# Designing a nanobody against a coiled-coil-helix domain protein

The target is coiled-coil-helix-coiled-coil-helix domain-containing protein 7 from Cimicoidea, possibly just one domain of it. The binder is a 124-residue nanobody, numbered sequentially along its chain rather than by an antibody scheme.

Target sequence: MANDSKLTRKERNLRAQLNNEENNPCYKEHVFSLNCLAQNNYNGEVCQNHFANYRTCRTFWHAVIRKRRNEGIEPHLPPLEERQTIKDNFLKKGAL

Starting design: QVQLQESGGGLVQAGGSLRLSCATSTHLSNISLVAWFRQAPGKEREFVAVLAFVLDKIDYANSVKNRFTISRDNAKNTVYLQMNSLKPEDTAVYYCAALDRNYNKPGGGDLYNWGQGTQVTVSS

Computed backbone of the complex, before any changes:
Amino acid sequence: MANDSKLTRKERNLRAQLNNEENNPCYKEHVFSLNCLAQNNYNGEVCQNHFANYRTCRTFWHAVIRKRRNEGIEPHLPPLEERQTIKDNFLKKGAL
Amino acid sequence: QVQLQESGGGLVQAGGSLRLSCATSTHLSNISLVAWFRQAPGKEREFVAVLAFVLDKIDYANSVKNRFTISRDNAKNTVYLQMNSLKPEDTAVYYCAALDRNYNKPGGGDLYNWGQGTQVTVSS
């Protein structure tokens, strides 16, 4: 990582956004996708189900964020401790 | 669709060095990873190195570990492959390839967005 020792502000913001479970509600699904790629020499044809799961996760949380923004609820991304409840309520009711 | 352009290939003597560049058409924040692959005549395309932005993770094929270094310049939307201690066995067309942020296929069933490739030739 010697070539990455000096990060710009944009690079630091990206890292925090993508590498932090608090800021990325789909962090685990992304890790599963990357691990599948690593196990297959980055020839990830067999990883499509992991990729689909990641996309489903992103679609769900984008919808949650959009709803909270439209309703004036902040933070727009729910805090980490509320996320399981939000998922459970959606699965029970079939709606946000 | 992400477009990729490799540069920096050429002819070099064994023991020499080259730096390949992979310029992307979008900010690297729209990309989940950039990988380098290579294909020698008569061989299948093989993995060389990857920079995965999500985990800030770098990985290398065993054959190039400790000789090659992948790095990035986010301001230039560019990923680099520094290749040191080059051997004749490193002779190949080198491709950079990217997976978009959502792992969407670029169409036609191929997982990666591919560059056009750059030739690296290492003479003995």

The site is mostly helical. It offers nonpolar side chains (Leu34, Leu37, Phe51), polar rings (His30, Tyr54), positive charges (Arg55, Arg58) and a loop bearing Tyr42. Nothing here is measured in a lab: every structure and every outcome comes from computation.

Each step mutates the best design so far, called the template.

## Step 1: Leu55 to Phe and Tyr103 to Asn

Here is the call for this pair: predicted binding is sharply down. In the template, CDR2's Leu55 rests against target Val31 and Leu34, while CDR3's Tyr103 lies across target His30, Ser33, Phe51 and Tyr54. The variant has no reliable pose. Losing the broad tyrosine ring could be responsible, but so could crowding by Phe55.

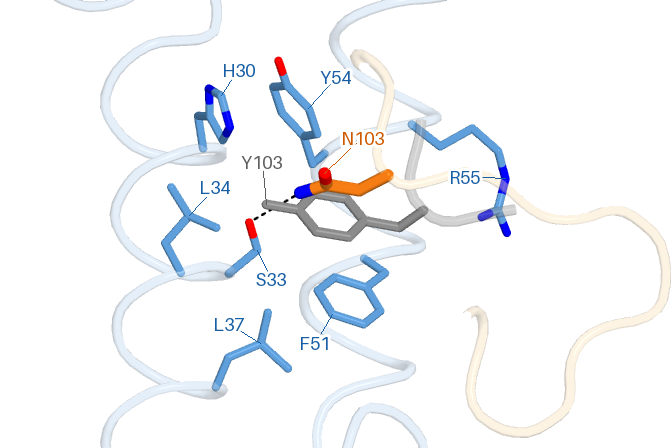
Tyr103 to Asn near target His30, Phe51 and Tyr54, with the old side chain gray, the new one orange and target residues blue. In every panel, a dashed line is a polar contact in that particular model; the description keeps to bonds found in a majority of the models.

## Step 2: Val50 to Trp

After this mutation, the binder is predicted to bind far more loosely. Val50, in CDR2, meets target Tyr42 alongside the binder's Leu33, Phe37 and Phe47. With tryptophan, no dependable complex emerges, plausibly because the large indole takes the space that tyrosine needs.

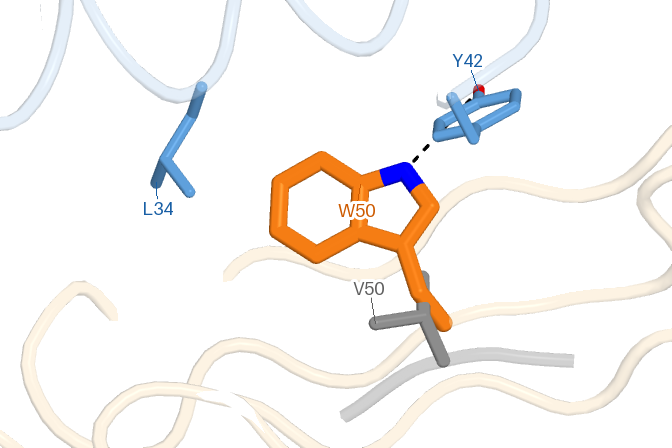
Val50 to Trp, with target Leu34 and Tyr42.

## Step 3: Val54 to Leu

For the Leu54 variant, the computed verdict is detrimental. CDR2's valine touches target His30. Leucine keeps that contact, reaches target Leu18 and makes a backbone hydrogen bond to target Asn19. These additions do not explain the decline, and they show that more contact need not mean a better design.

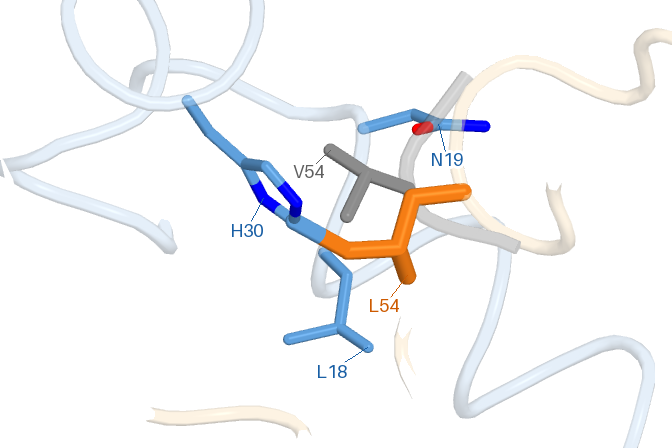
Val54 to Leu, with target Leu18, Asn19 and His30.

## Step 4: Asp59 to Ile and Arg101 to Lys

The call for these two mutations is that predicted binding falls steeply. Asp59, in CDR2, hydrogen-bonds to target Tyr42, and CDR3's Arg101 sits near the like charge of target Arg58. The variant cannot be placed with confidence. Isoleucine's side chain cannot hydrogen-bond, whereas lysine keeps the positive charge, so position 59 is the likelier cause, though neither change is tested alone.

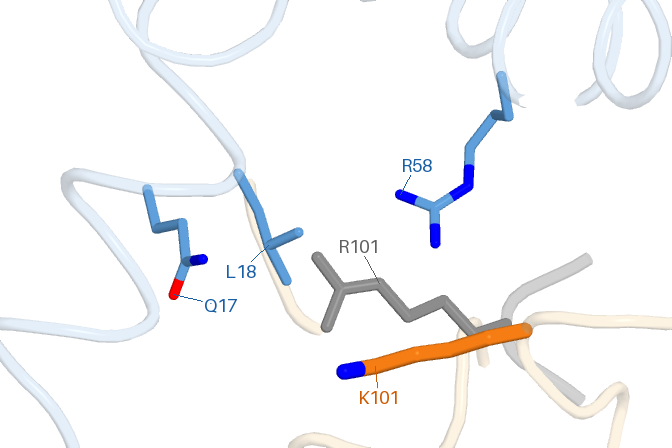
Arg101 to Lys, with the variant laid onto the template's pose beside target Gln17, Leu18 and Arg58.

## Step 5: Asn102 to Asp and Asn104 to Tyr

After these CDR3 mutations, the binder is expected to bind about as before. Position 102 trades a hydrogen bond to target Arg58 for a salt bridge. Asn104 has no stable partner, and its replacement only grazes target Arg55. The pose moves, and binder Leu55, Leu111 and Tyr112 lose their packing against target Val31, Gly44 and Tyr42, respectively. Gains and losses may cancel.

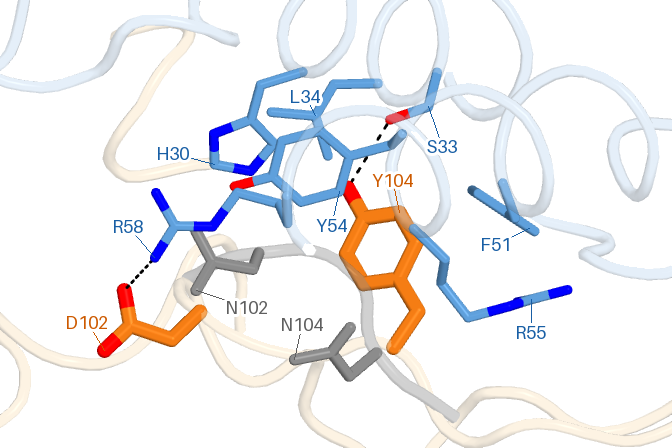
Asn102 to Asp and Asn104 to Tyr, with the old binder laid onto the new pose near target Tyr54, Arg55 and Arg58.

## Step 6: Asp56 to Ala and Asp59 to Glu

The modelled verdict on this CDR2 pair is unfavorable. Position 56 has no lasting target contact with either residue. Glu59 keeps the hydrogen bond to target Tyr42 and adds packing against it, while binder Leu55 leaves target Val31. The longer acid might displace the loop, or Asp56 might support its shape; the contacts do not settle this.

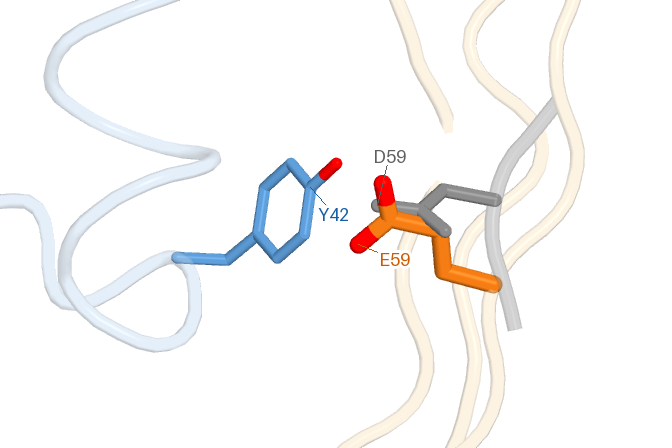
Asp59 to Glu, with target Tyr42.

## Step 7: Arg101 to Asn

Here is the call for Asn101: predicted binding is flat. The neutral residue removes the like charge beside target Arg58, touches target Leu18 and hydrogen-bonds through its backbone to target Tyr54. The chemistry looks sensible but brings no clear gain, so the starting design remains the template.

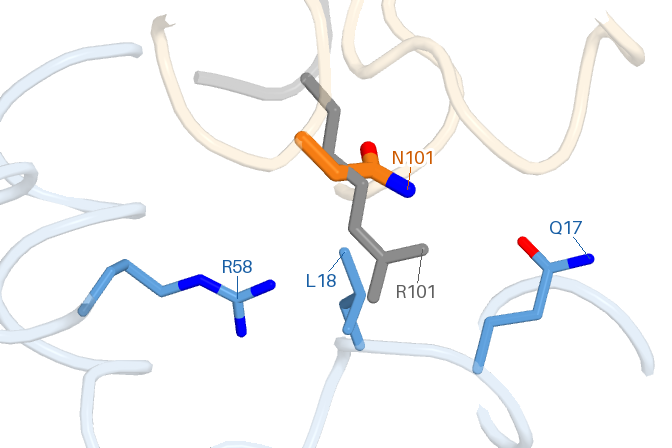
Arg101 to Asn, with target Gln17, Leu18 and Arg58.

## Step 8: Tyr103 to Ser and Tyr112 to Phe

With both mutations, the binder is predicted to bind more loosely. Ser103 keeps target Tyr54 but loses His30, Ser33 and Phe51. In CDR3, Tyr112 packs against target Tyr42 and hydrogen-bonds to its backbone; phenylalanine, lacking the hydroxyl, merely brushes that region. Binder Phe53 and Arg101 find new contacts, apparently too little to compensate. Either tyrosine could account for the drop.

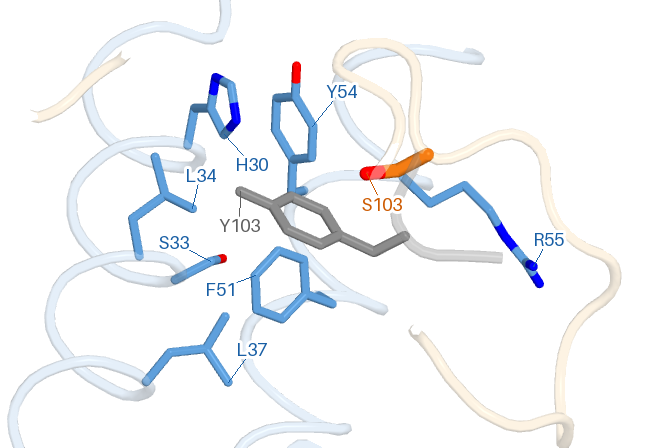
Tyr103 to Ser, with target His30, Ser33, Phe51 and Tyr54.

## Step 9: Tyr112 to Leu

The computed verdict on Leu112 is strongly detrimental, and no trustworthy pose is found. Leucine offers neither the ring that lies against target Tyr42 nor the hydroxyl that can reach its backbone. This single mutation suggests that a hydrophobic side chain is not enough here.

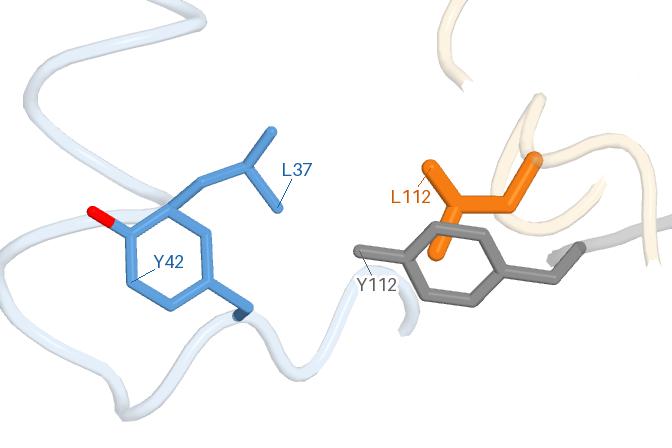
Tyr112 to Leu, with target Leu37 and Tyr42.

## Step 10: Asn102 to Asp and Leu111 to Ile

The call for this CDR3 pair is that predicted binding is up. Asp102 replaces the hydrogen bond to target Arg58 with a salt bridge and also hydrogen-bonds to target His62. Leu111 touches target Leu37, Gly44 and Phe51, whereas isoleucine keeps only Phe51. Binder Val54 and Arg101 gain target Leu18, and Tyr112 loses its packing on target Tyr42 but keeps its hydrogen bond.

An acid facing a basic patch is an appealing explanation, but neither mutation is isolated, and Asp102 brings no net gain in step 5. Both mutations enter the new template.

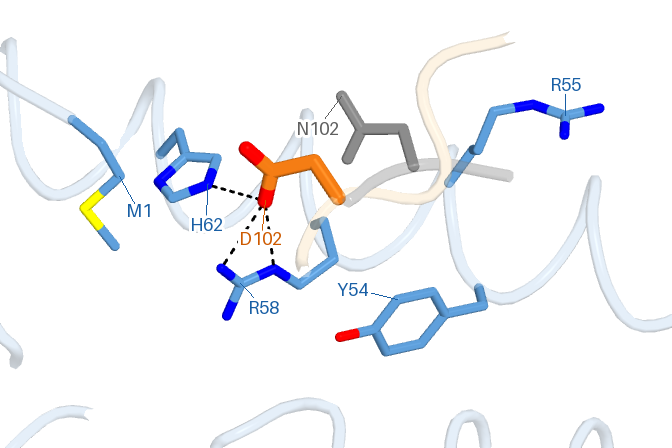
Asn102 to Asp, with target Arg55, Arg58 and His62.

## Step 11: Lys105 to Arg

After this CDR3 mutation, the binder is expected to bind much as the template does. Lysine lies against target Arg55 despite their like charges, while arginine finds no consistent partner. Binder Leu33 gains target Tyr42, and Asp102 loses target His62. The lysine contact seems dispensable.

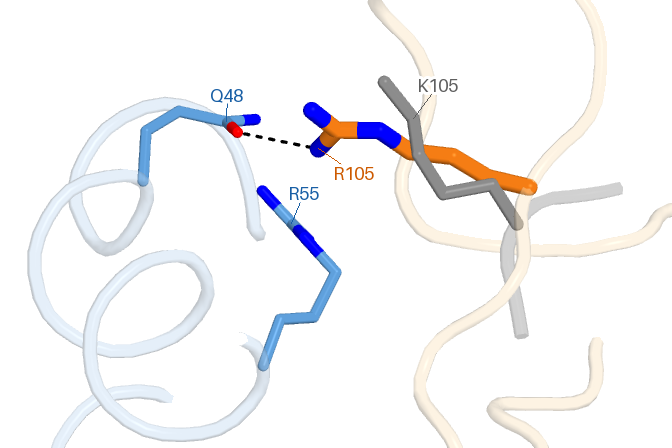
Lys105 to Arg, with target Gln48 and Arg55.

## Step 12: Asn104 to Tyr

For Tyr104 alone, the modelled verdict is inconsequential. Where asparagine has no stable contact, tyrosine hydrogen-bonds to target Ser33 and lies against Ser33, Phe51 and Tyr54. However, the pose shifts, binder Tyr103 leaves target His30, and Asp102 leaves target His62. The new ring may be competing for a surface that Tyr103 already serves.

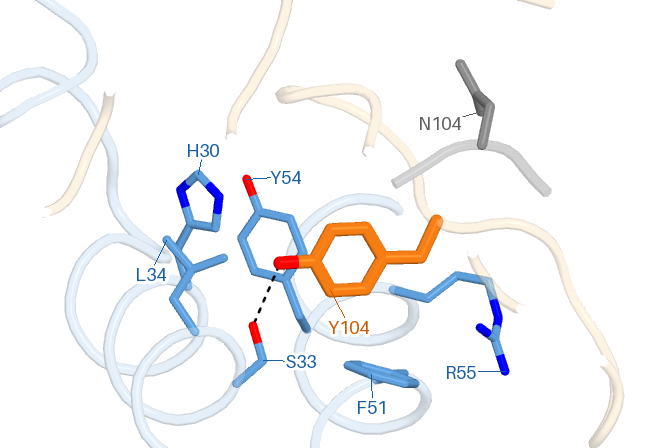
Asn104 to Tyr, with target Ser33, Phe51 and Tyr54.

## Step 13: Ser29 to His

Here is the call for His29: predicted binding is level. In this template, CDR1's serine makes no persistent contact, and histidine reaches target Leu14. That added contact appears to be worth little.

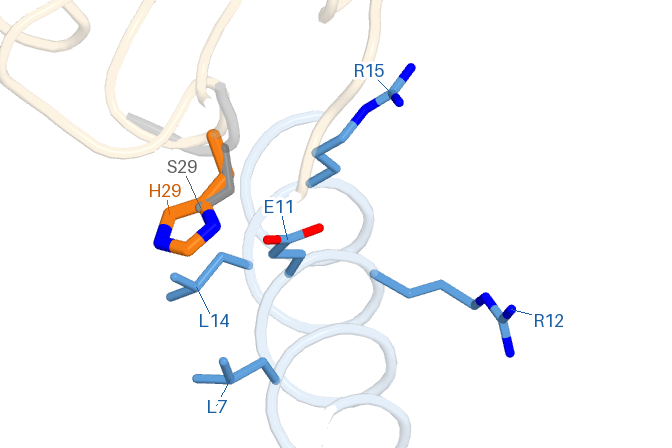
Ser29 to His, with target Glu11, Leu14 and Arg15.

## Step 14: Tyr112 to Lys

After this mutation, the binder is predicted to bind much more weakly. The hydrogen bond to the backbone of target Tyr42 disappears, and lysine finds no stable substitute. The pose changes, with binder Ile111 leaving target Phe51 and Asp102 leaving target His62. Together with step 9, this suggests that Tyr112 helps hold CDR3 in position.

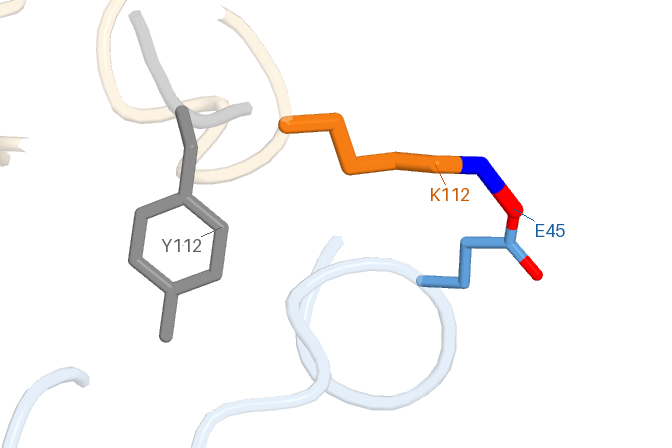
Tyr112 to Lys, with the old binder laid onto the new pose near target Glu45.

## Step 15: Arg101 to Asn

On the current template, the computed verdict for Asn101 is beneficial. Both residues touch target Leu18 and make a backbone hydrogen bond to target Tyr54, but asparagine removes the like charge near target Arg58. Binder Asp110 now meets target Gly44 and Glu45, despite the latter's negative charge, while Val54 leaves target Leu18.

The same mutation is neutral in step 7, so its value depends on context. Perhaps removing the positive charge matters more once neighboring Asp102 pairs with target Arg58. Asn101 joins the template.

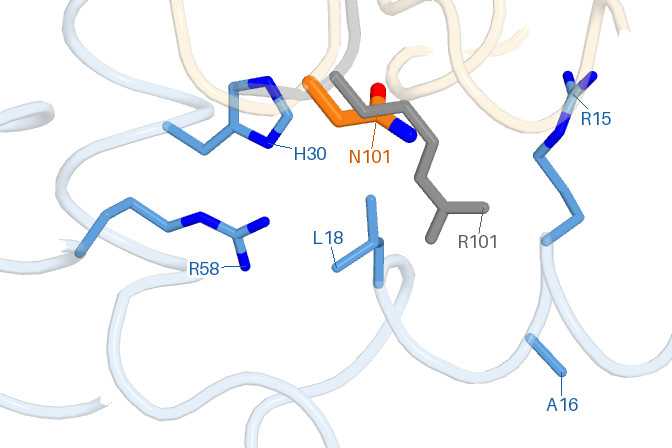
Arg101 to Asn, with target Leu18, His30 and Arg58.

## Step 16: Asn104 to Tyr and Lys105 to Arg

The call for this pair is that predicted binding is essentially unchanged. Position 104 goes from no regular contact to covering target His30, Ser33, Phe51 and Tyr54, with a hydrogen bond to His30. Lys105 only skims target Arg55, whereas Arg105 bonds to it through the backbone. The pose shifts and binder Tyr103 gives up target Ser33 and Phe51, so one tyrosine again seems to displace the other. The template stays as it is.

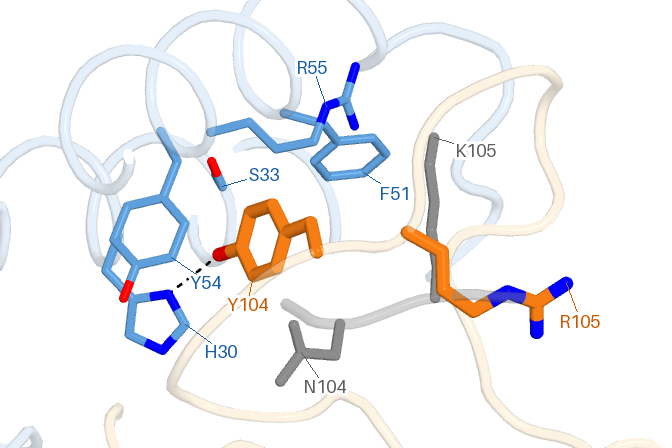
Asn104 to Tyr and Lys105 to Arg, with the old binder laid onto the new pose near target His30, Phe51 and Arg55.

## The final design

The best design comes from step 15 and carries Arg101 to Asn, Asn102 to Asp and Leu111 to Ile. It is predicted to bind better than the start, with moderate confidence in the modelled interface.

Final sequence: QVQLQESGGGLVQAGGSLRLSCATSTHLSNISLVAWFRQAPGKEREFVAVLAFVLDKIDYANSVKNRFTISRDNAKNTVYLQMNSLKPEDTAVYYCAALDNDYNKPGGGDIYNWGQGTQVTVSS

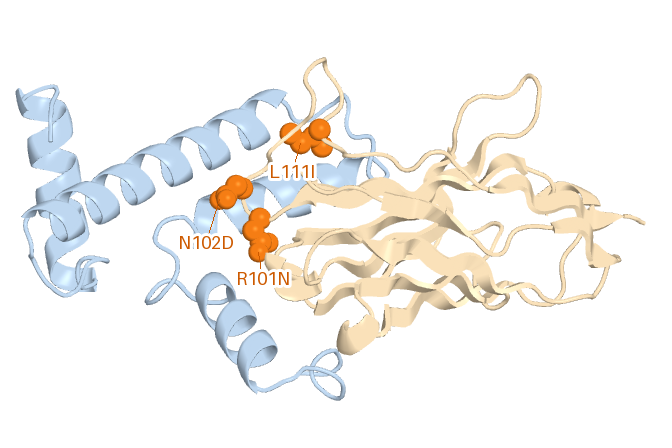
The whole final complex, with the target pale blue, the binder pale orange and the side chains that differ from the start as orange spheres.

## What this target wants

Around target Tyr42, the predictions favor keeping the binder's Phe37 and Phe47, a compact Val50, the hydrogen-bonding Asp59 and especially Tyr112. On the helices, they favor Val54 and Leu55 against target His30, Val31 and Leu34, and Tyr103 spanning target His30, Ser33, Phe51 and Tyr54. The evidence for binder positions 55, 59 and 103 comes only from paired mutations, and Phe37 and Phe47 are never varied.

Near target Arg58, the predictions favor neutral Asn101 beside acidic Asp102, in combination with nonpolar Ile111 against target Phe51. They argue against tryptophan at binder position 50, leucine at 54, and leucine or lysine at 112. Larger side chains at 29, 104 and 105 bring no predicted gain, even when they add contacts.